# Mutations in a minibinder against YbeY

The target is endoribonuclease YbeY from Betaproteobacteria.

Target sequence: MESKPIIAIQDMVHTKPILKKTQCLKWLTSVVDKNAEITIRIVDNDESQNLNNIYRKKKYPTSVLSFLVDDEVRLIGDIVLCAPVIEKEALEQSKKLEAHYAHLIIHGALHLYGYDHENKKDADIMEAKEIKILTGLGYKNPYLIEESKS

Starting binder sequence: MKVMLKNKGLSEEEQLLGEFIDAFVNGDEKQRKAVYKAAAYIAERLNIPVDDLISIAEKMKNNKEEAKKKLSKYFSEKQIERIIKEYGKPKKN

A model of the two together, with the target as the first chain:
């Protein structure tokens, strides 16, 4: 009965759901283990900034924070998403909002599994995996630079 | 942005609590007022009432014995000793 990970969604911002468990499961299936428990928490600027300040000593909100809660028996982790930052980024980058959420959730899950981007080699590895997963799901490569100069 | 809660000999829950207490003790009044939404999340993860979490953090600065008494409702004496040992030291910054 544990053929797929447990996904919980805690939306602290919207009165109507903007994400469904079936969407998040689809995005995470190739990233997380079948026995993982992932909480996706959607927060405002205040909560994101406060968490980022407490745990990373940064005084600004950020689009995604990943908290590893347990990894000894099975992975239990949180992906905390800042809705206002994500909306702003999607607009600025001319991305569909759904596609930007998909990328950040996959990005956050890869962090729970130990991927990082602190150097070029590790960044290339992580980005290649993100691109493969997202394009396989029918989304654009999130790292494409659109040529728009005339 | 990855949050790495790694510390020697401490569980994730002990580290979540310890970092919260440290930020509360070492923060200014503006920072302490601003962390209440984060406090609700952390209290949920620790399975303790948010008012107790805030009360413990506030007392840790000026009345450690009372803070320890409140902590003992939720944590063993050994857990409390580990948390205070690691997070009870003055910060350089």
């Amino acid at each position: 009965m544990e053929s797929k990970p447990i996904i919980a969604i805690q939306d602290m911002v919207h009165t109507k759901p903007i994400l469904k468990k079936t969407q998040c499961l689809k995005w995470l299936t190739s990233v997380v283990d079948k026995n993982a428990e992932i909480t996706i928490r959607i927060v405002d600027n205040d909560e994101s900034q406060n968490l980022n300040n407490i745990y990373r000593k940064k005084k600004y909100p950020t689009s995604v924070l990943s908290f590893l809660v347990d990894d000894e028996v099975r992975l239990i982790g949180d992906i905390v998403l800042c809705a206002p930052v994500i909306e702003k980024e999607a607009l600025e980058q001319s991305k569909k909002l759904e596609a930007h959420y998909a990328h950040l959730i996959i990005h956050g899950a890869l962090h729970l599994y130990g991927y990082d981007h602190e150097n070029k080699k590790d960044a290339d590895i992580m980005e290649a995996k993100e691109i493969k997963i997202l394009t396989g799901l029918g989304y654009k490569n999130p790292y494409l630079i659109e040529e728009s100069k005339s | 942005m990855k949050v790495m809660l790694k510390n020697k000999g401490l569980s994730e829950e002990e580290q979540l609590l310890g970092e919260f207490i440290d930020a509360f003790v070492n923060g200014d009044e503006k920072q302490r007022k601003a962390v209440y939404k984060a406090a609700a999340y952390i209290a949920e993860r620790l399975n303790i009432p948010v008012d107790d979490l805030i009360s413990i953090a506030e007392k840790m600065k000026n009345n450690k014995e009372e803070a320890k008494k409140k902590l003992s409702k939720y944590f063993s004496e050994k857990q409390i000793e580990r948390i205070i040992k690691e997070y009870g030291k003055p910060k350089k910054n």

Every structure and outcome here is a computed prediction, not an experimental measurement.

## p.Glu12Met

Binder Glu12, in helix 1, rests against target Val69. The predicted effect of p.Glu12Met is unfavorable for binding. The mutant cannot be placed reliably on the target, so contacts offer no explanation, though hydrophobicity alone seems insufficient here. The starting design stays.

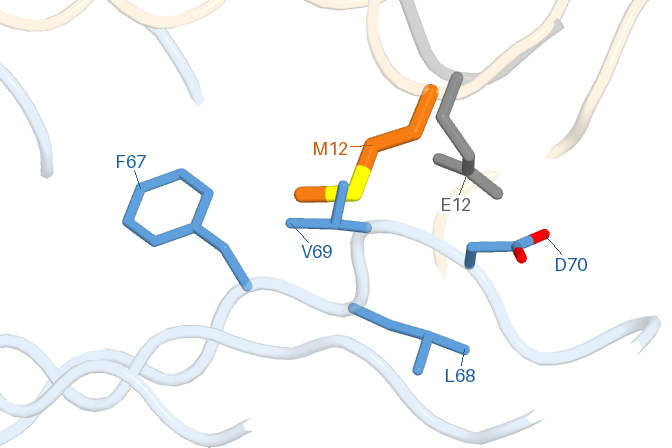
p.Glu12Met overlaid on the earlier pose, with the old side chain gray, the new one orange, and target Phe67, Leu68, Val69 and Asp70 blue. In every panel, a dashed line is a polar contact in that particular model; the description keeps to bonds found in a majority of the models.

## p.Glu12Asp and p.Lys37Glu

This mutant shortens binder Glu12, beside target Val69, and reverses the charge of binder Lys37, a helix 2 residue that pairs with target Asp44 and touches Glu47. Following both mutations, the binder is predicted to bind more weakly. No dependable pose emerges, and this comparison cannot separate the two effects. Neither mutation is kept.

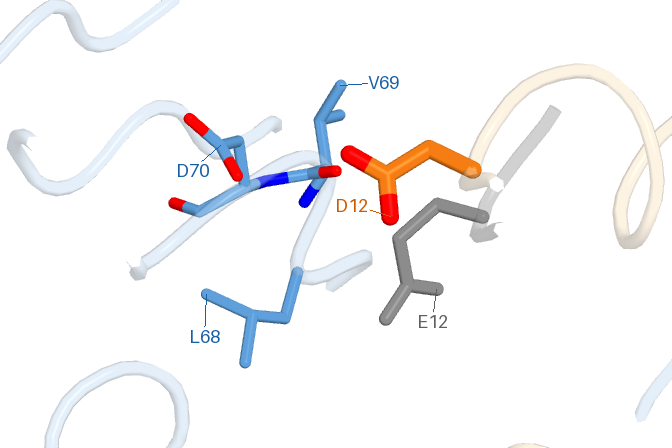
p.Glu12Asp overlaid on the earlier pose, beside target Leu68, Val69 and Asp70.

## p.Lys2Tyr and p.Glu12Pro

Binder Lys2, in the N-terminal loop, lies against target His111, while binder Glu12 meets target Val69. Checked in silico, p.Lys2Tyr with p.Glu12Pro looks like a large upgrade, and this becomes the best design so far.

Tyr2 keeps the His111 contact and adds a backbone hydrogen bond to target Arg56. Pro12 nestles against target Leu68, Val69, Asp70 and Asp71. Among other shifts, binder Asp22 gains a salt bridge to target Lys57, and binder Phe20 leaves target Ile54. Proline's rigid ring may fit this surface while steadying the start of helix 1, but neither mutation can take sole credit.

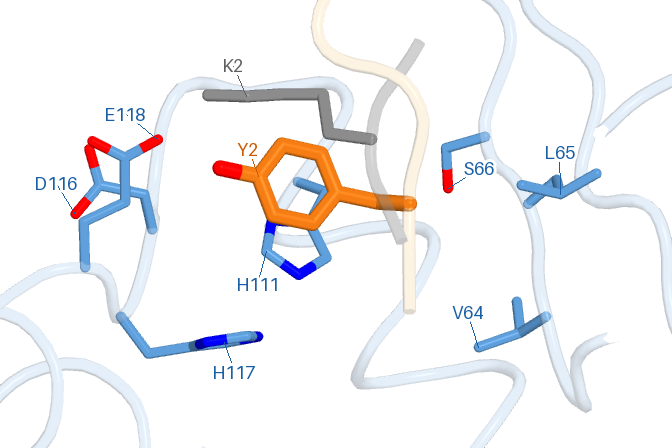
p.Lys2Tyr, with target residues including Val64, Leu65 and His111.

## p.Ala23Ile

Binder Ala23, in helix 1, sits against target Ile54. Built from the best design so far, the p.Ala23Ile mutant is predicted to be the far weaker binder and is dropped. Its placement is uncertain. A plausible inference is that the space beside Ile54 takes a methyl group but not a larger, branched side chain.

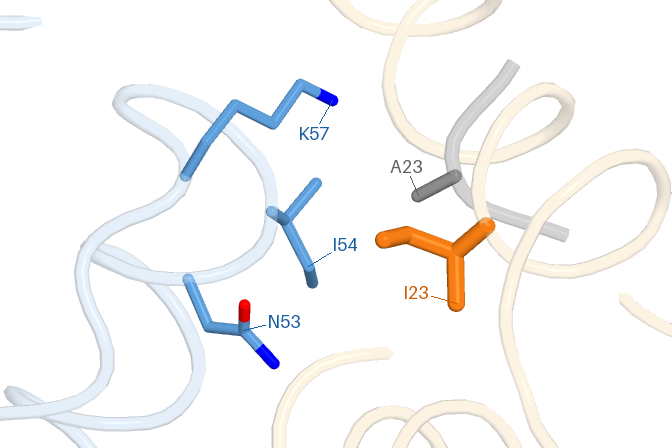
p.Ala23Ile, with target Asn53, Ile54 and Lys57.

## p.Tyr2Asp

Binder Tyr2 touches target His111 and makes a backbone hydrogen bond to target Arg56. With p.Tyr2Asp, the modelled hold on the target is looser. Asp2 lies against Arg56 and forms a salt bridge with it, but both earlier interactions disappear. The new ion pair may not repay the cost of stripping water from a carboxylate. Tyr2 stays.

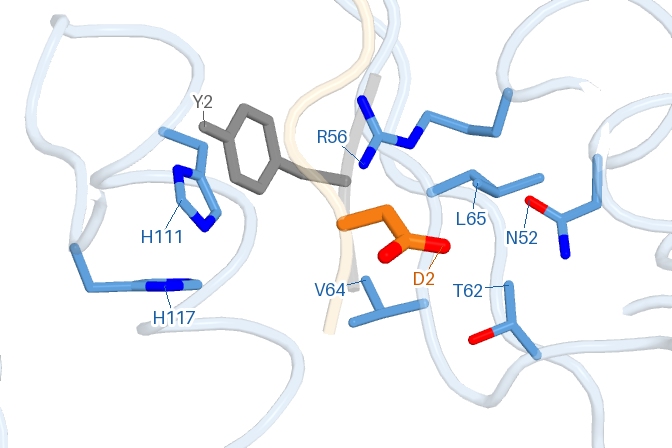
p.Tyr2Asp, with target residues including Arg56, Val64 and His111.

## p.Val35Ile

Binder Val35, in helix 2, contacts target Ile54, and p.Val35Ile adds a single carbon. The computed effect is strongly unfavorable for binding, so valine is retained.

Ile35 still meets Ile54, and binder Ile42 gains target Leu51. However, binder Asp22 and Asp28 lose their salt bridges to target Lys57 and Lys59, and binder Pro12 loses target Asp71. Extra bulk at a snug site probably shifts the whole binder, disturbing distant contacts.

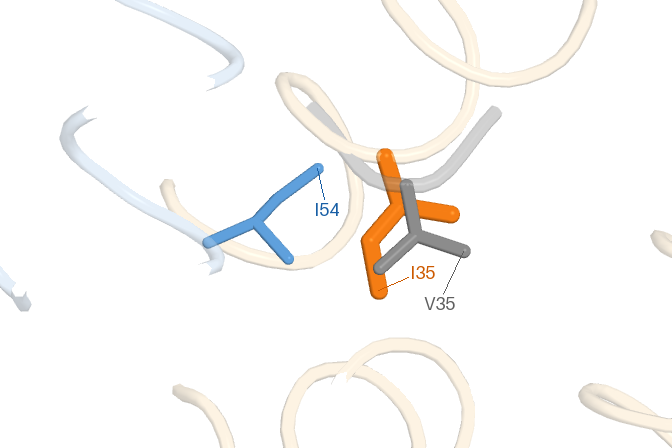
p.Val35Ile beside target Ile54.

## p.Asp28Glu

Binder Asp28, in the loop between helices 1 and 2, forms a salt bridge with target Lys59. Following p.Asp28Glu, the binder is expected to bind more weakly. Glu28 only grazes Lys59. Since the charge is unchanged, the longer side chain likely positions its carboxylate less well. Asp28 remains.

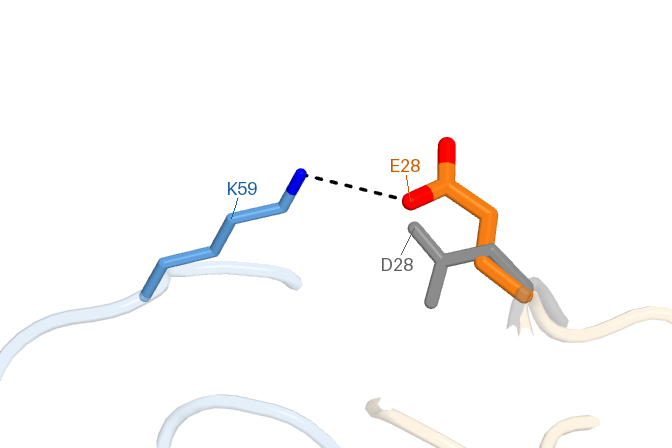
p.Asp28Glu beside target Lys59.

## p.Pro12Asp

Binder Pro12 lies along the target stretch from Leu68 to Asp71. Checked in silico, p.Pro12Asp looks like a large downgrade, with no trustworthy pose. Aspartate gives up the ring and may be repelled by target Asp70 and Asp71. Alongside the methionine result, this suggests that the site prefers a compact, rigid, uncharged residue. Pro12 is kept.

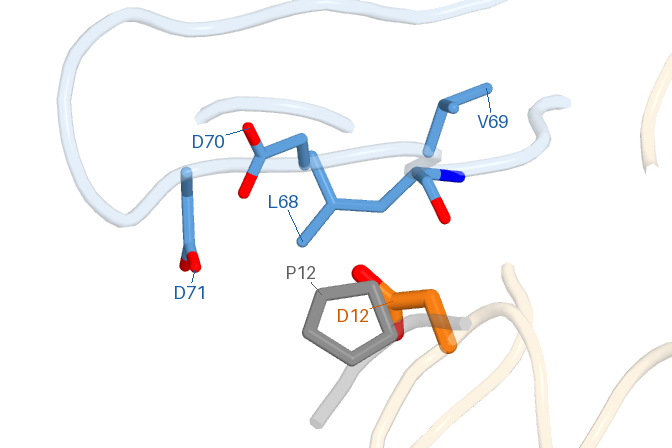
p.Pro12Asp, with target Leu68, Val69, Asp70 and Asp71.

## p.Tyr2Asp and p.Asp22Leu

Binder Tyr2 contacts target His111 and Arg56, while binder Asp22, in helix 1, pairs with target Lys57. Built from the best design so far, the mutant carrying p.Tyr2Asp and p.Asp22Leu is the weaker binder by prediction and is set aside.

Asp2 now touches target Val64, Leu22 finds no lasting partner, and binder Met4 gains target Leu112. Because p.Tyr2Asp is already unfavorable alone, the cost of losing the Lys57 salt bridge is unclear.

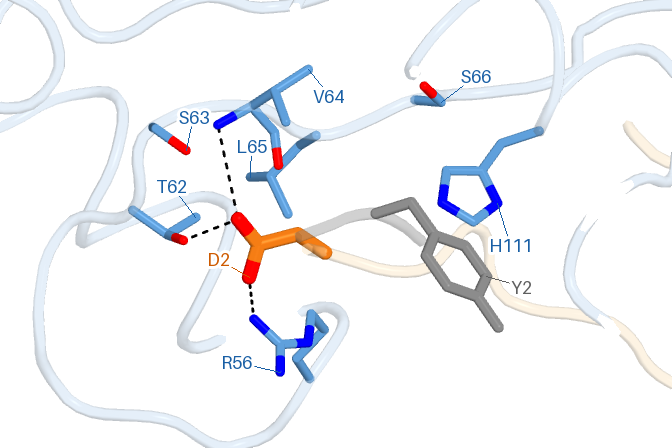
p.Tyr2Asp in the double mutant, with target residues including Arg56, Val64 and His111.

## p.Gln31His

Binder Gln31, in helix 2, hydrogen-bonds to the backbone of target Asn53. With p.Gln31His, the predicted hold is much looser. His31 still hydrogen-bonds to Asn53 and also leans on it, while binder Pro12 loses target Asp71. These contacts hardly explain so large an effect, though a ring may adapt less readily than flexible glutamine. Gln31 stays.

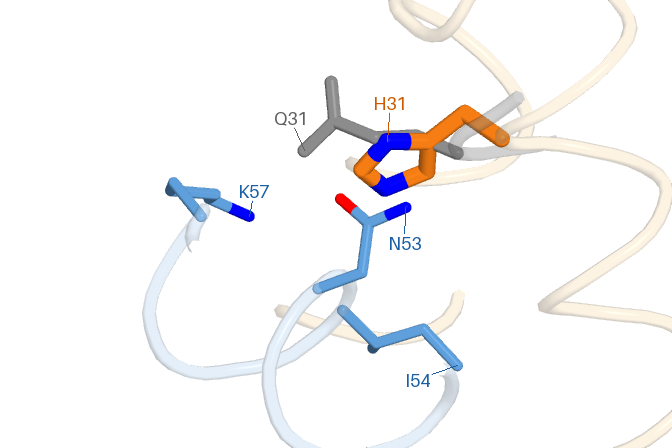
p.Gln31His, with target Asn53, Ile54 and Lys57.

## p.Lys37Glu

In the best design so far, binder Lys37 pairs with target Asp46 and rests on Asn50. The computed effect of p.Lys37Glu alone is about neutral for binding, and it is not carried forward.

Glu37 hydrogen-bonds to target Asn50, while binder Leu16 loses target Phe67. One polar interaction may be substituting for another. This tolerance hints that p.Glu12Asp was the costly half of the earlier pair, although the background differs.

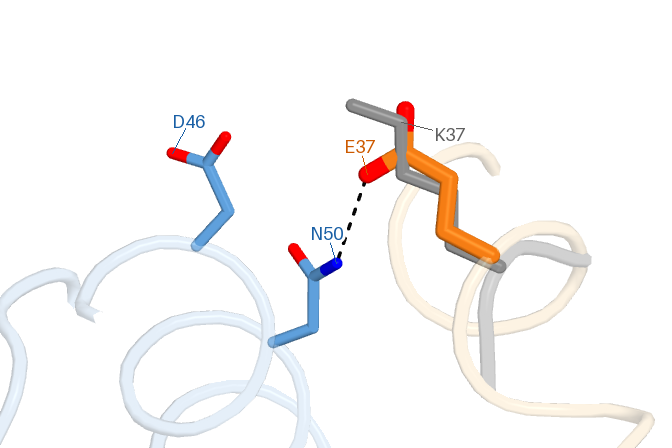
p.Lys37Glu, with target Asp46 and Asn50.

## p.Ala38Val

Binder Ala38, in helix 2, scarcely reaches target Leu51 and Ile54. Following p.Ala38Val, the binder is predicted to bind more strongly, making this the best design so far.

Val38 sits against target Asn50, Leu51 and Ile54, and its two extra methyl groups probably fill a gap along this helix. Compare binder positions 23 and 35, where bulk was added to side chains already in good contact.

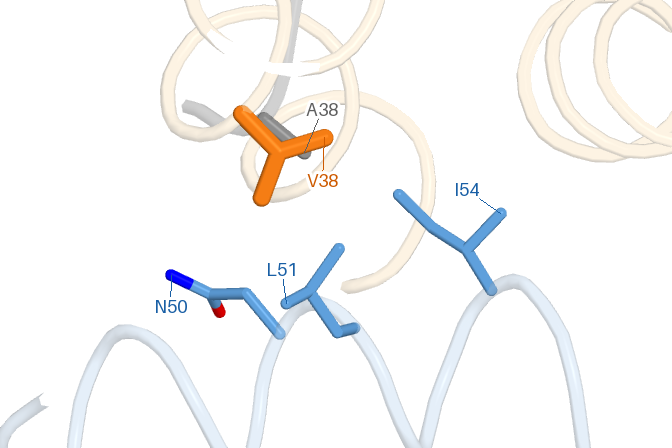
p.Ala38Val, with target Asn50, Leu51 and Ile54.

## p.Ala34Ser and p.Ile42Phe

In binder helix 2, Ala34 touches target Asn50 and Ile54, and Ile42 touches target Tyr55. Checked in silico, p.Ala34Ser with p.Ile42Phe looks like a major downgrade, and both are discarded.

Ser34 keeps its neighbors and adds a hydrogen bond to Asn50. Phe42 reaches target Leu51 as well as Tyr55, but binder Val38 loses Asn50. A hydroxyl beside Ile54 or crowding by the aromatic ring could be responsible, and the pair cannot tell us which.

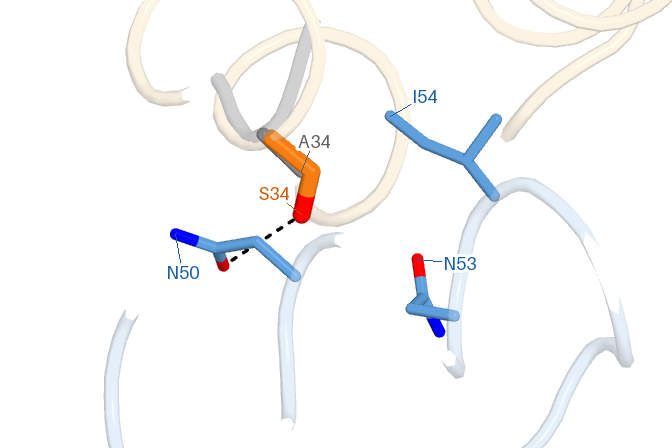
p.Ala34Ser, with target Asn50, Asn53 and Ile54.

## p.Tyr2Ser

At this stage binder Tyr2 rests on target His111. Built from the best design so far, the p.Tyr2Ser mutant is predicted to be neither appreciably stronger nor weaker. Ser2 merely brushes target Arg56, Val64, His107 and His111. The ring thus seems dispensable, and aspartate's penalty more likely reflects its charge. Tyr2 is retained.

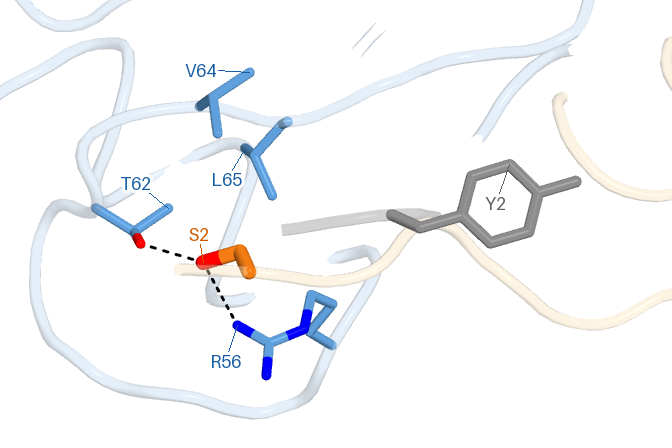
p.Tyr2Ser, with the old binder overlaid on the new pose, near target Arg56, Thr62, Val64 and Leu65.

## p.Gln15Val

Binder Gln15, in helix 1, makes only glancing contact with target Tyr55. With p.Gln15Val, the modelled hold is essentially neither tighter nor looser. Val15 is just as peripheral, which probably explains the indifference. Elsewhere, binder Val3 trades target Arg56 and Leu65 for His111, and binder Met4 gains target Phe67. Gln15 stays.

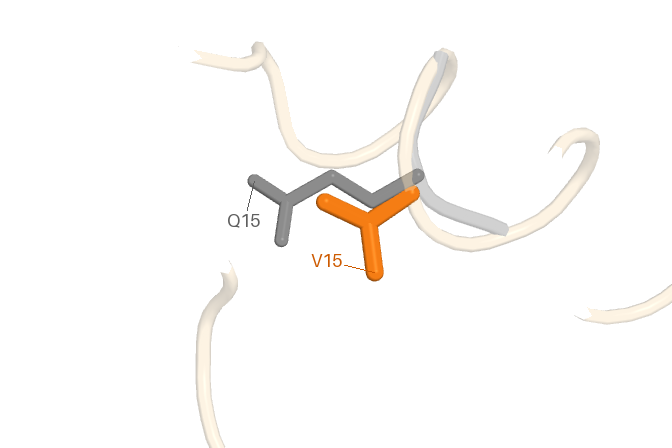
p.Gln15Val, with no target residue close enough to draw.

## p.Arg45His

Binder Arg45, in helix 2, lies against target Asp78, a strand residue, and forms a salt bridge with it. The predicted effect of p.Arg45His is strongly unfavorable for binding. No reliable pose is available, but histidine is shorter and mostly uncharged at neutral pH, so it probably cannot sustain the ion pair. Arg45 remains.

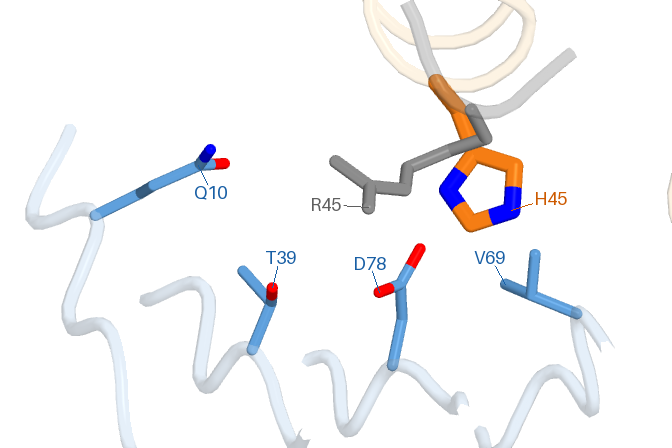
p.Arg45His, with target Gln10, Thr39, Val69 and Asp78.

## p.Lys30Glu

Binder Lys30, early in helix 2, only skims target Gln49, Asn53 and Lys59. Following p.Lys30Glu, the binder is expected to bind more strongly, and the mutation is kept.

Glu30 hydrogen-bonds to Gln49 and forms a salt bridge with Lys59, while binder Gln31 gains another hydrogen bond to target Asn53. Reversing the charge likely turns repulsion between two lysines into attraction.

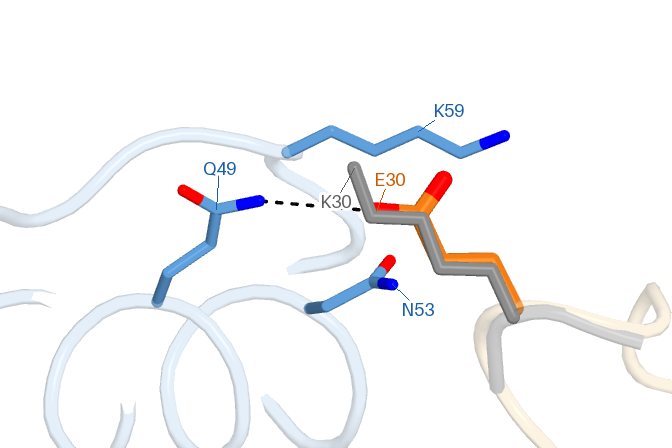
p.Lys30Glu, with target Gln49, Asn53 and Lys59.

## The resulting design

The best design overall carries p.Lys2Tyr, p.Glu12Pro, p.Lys30Glu and p.Ala38Val. It is predicted to bind far better than the start, and its interface is modelled with confidence.

Final binder sequence: MYVMLKNKGLSPEEQLLGEFIDAFVNGDEEQRKAVYKVAAYIAERLNIPVDDLISIAEKMKNNKEEAKKKLSKYFSEKQIERIIKEYGKPKKN

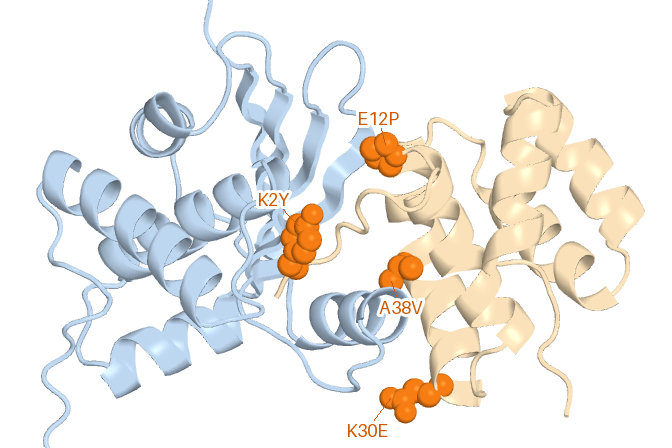
The final complex, with the target pale blue, the binder pale orange, and side chains that differ from the start as orange spheres.

## What this target wants from a binder

The predictions favor closely fitted nonpolar side chains against the target helix bearing Asn50, Leu51, Ile54 and Tyr55. The binder supplies Leu16, Ala23, Ala34, Val35, Val38, Tyr41 and Ile42. Position 38 gains from valine over alanine, whereas 23 and 35 appear to have no room to spare. Beside target Leu68 to Asp71, proline is the preferred residue among those tried at binder position 12.

Around this core, the predictions favor complementary charges of suitable reach: binder Asp28 and Glu30 for target Lys59, and binder Arg45 for target Asp78. Binder Glu19 and Asp22 pair with target Lys57, though neither is tested alone, and binder Gln31 supplies hydrogen bonds to target Asn53. Binder positions 2, 15 and 37 tolerate some change.

On the binder, the predictions argue against aspartate at 2 or 12, methionine at 12, isoleucine at 23 or 35, glutamate at 28, histidine at 31 or 45, and Ser34 combined with Phe42.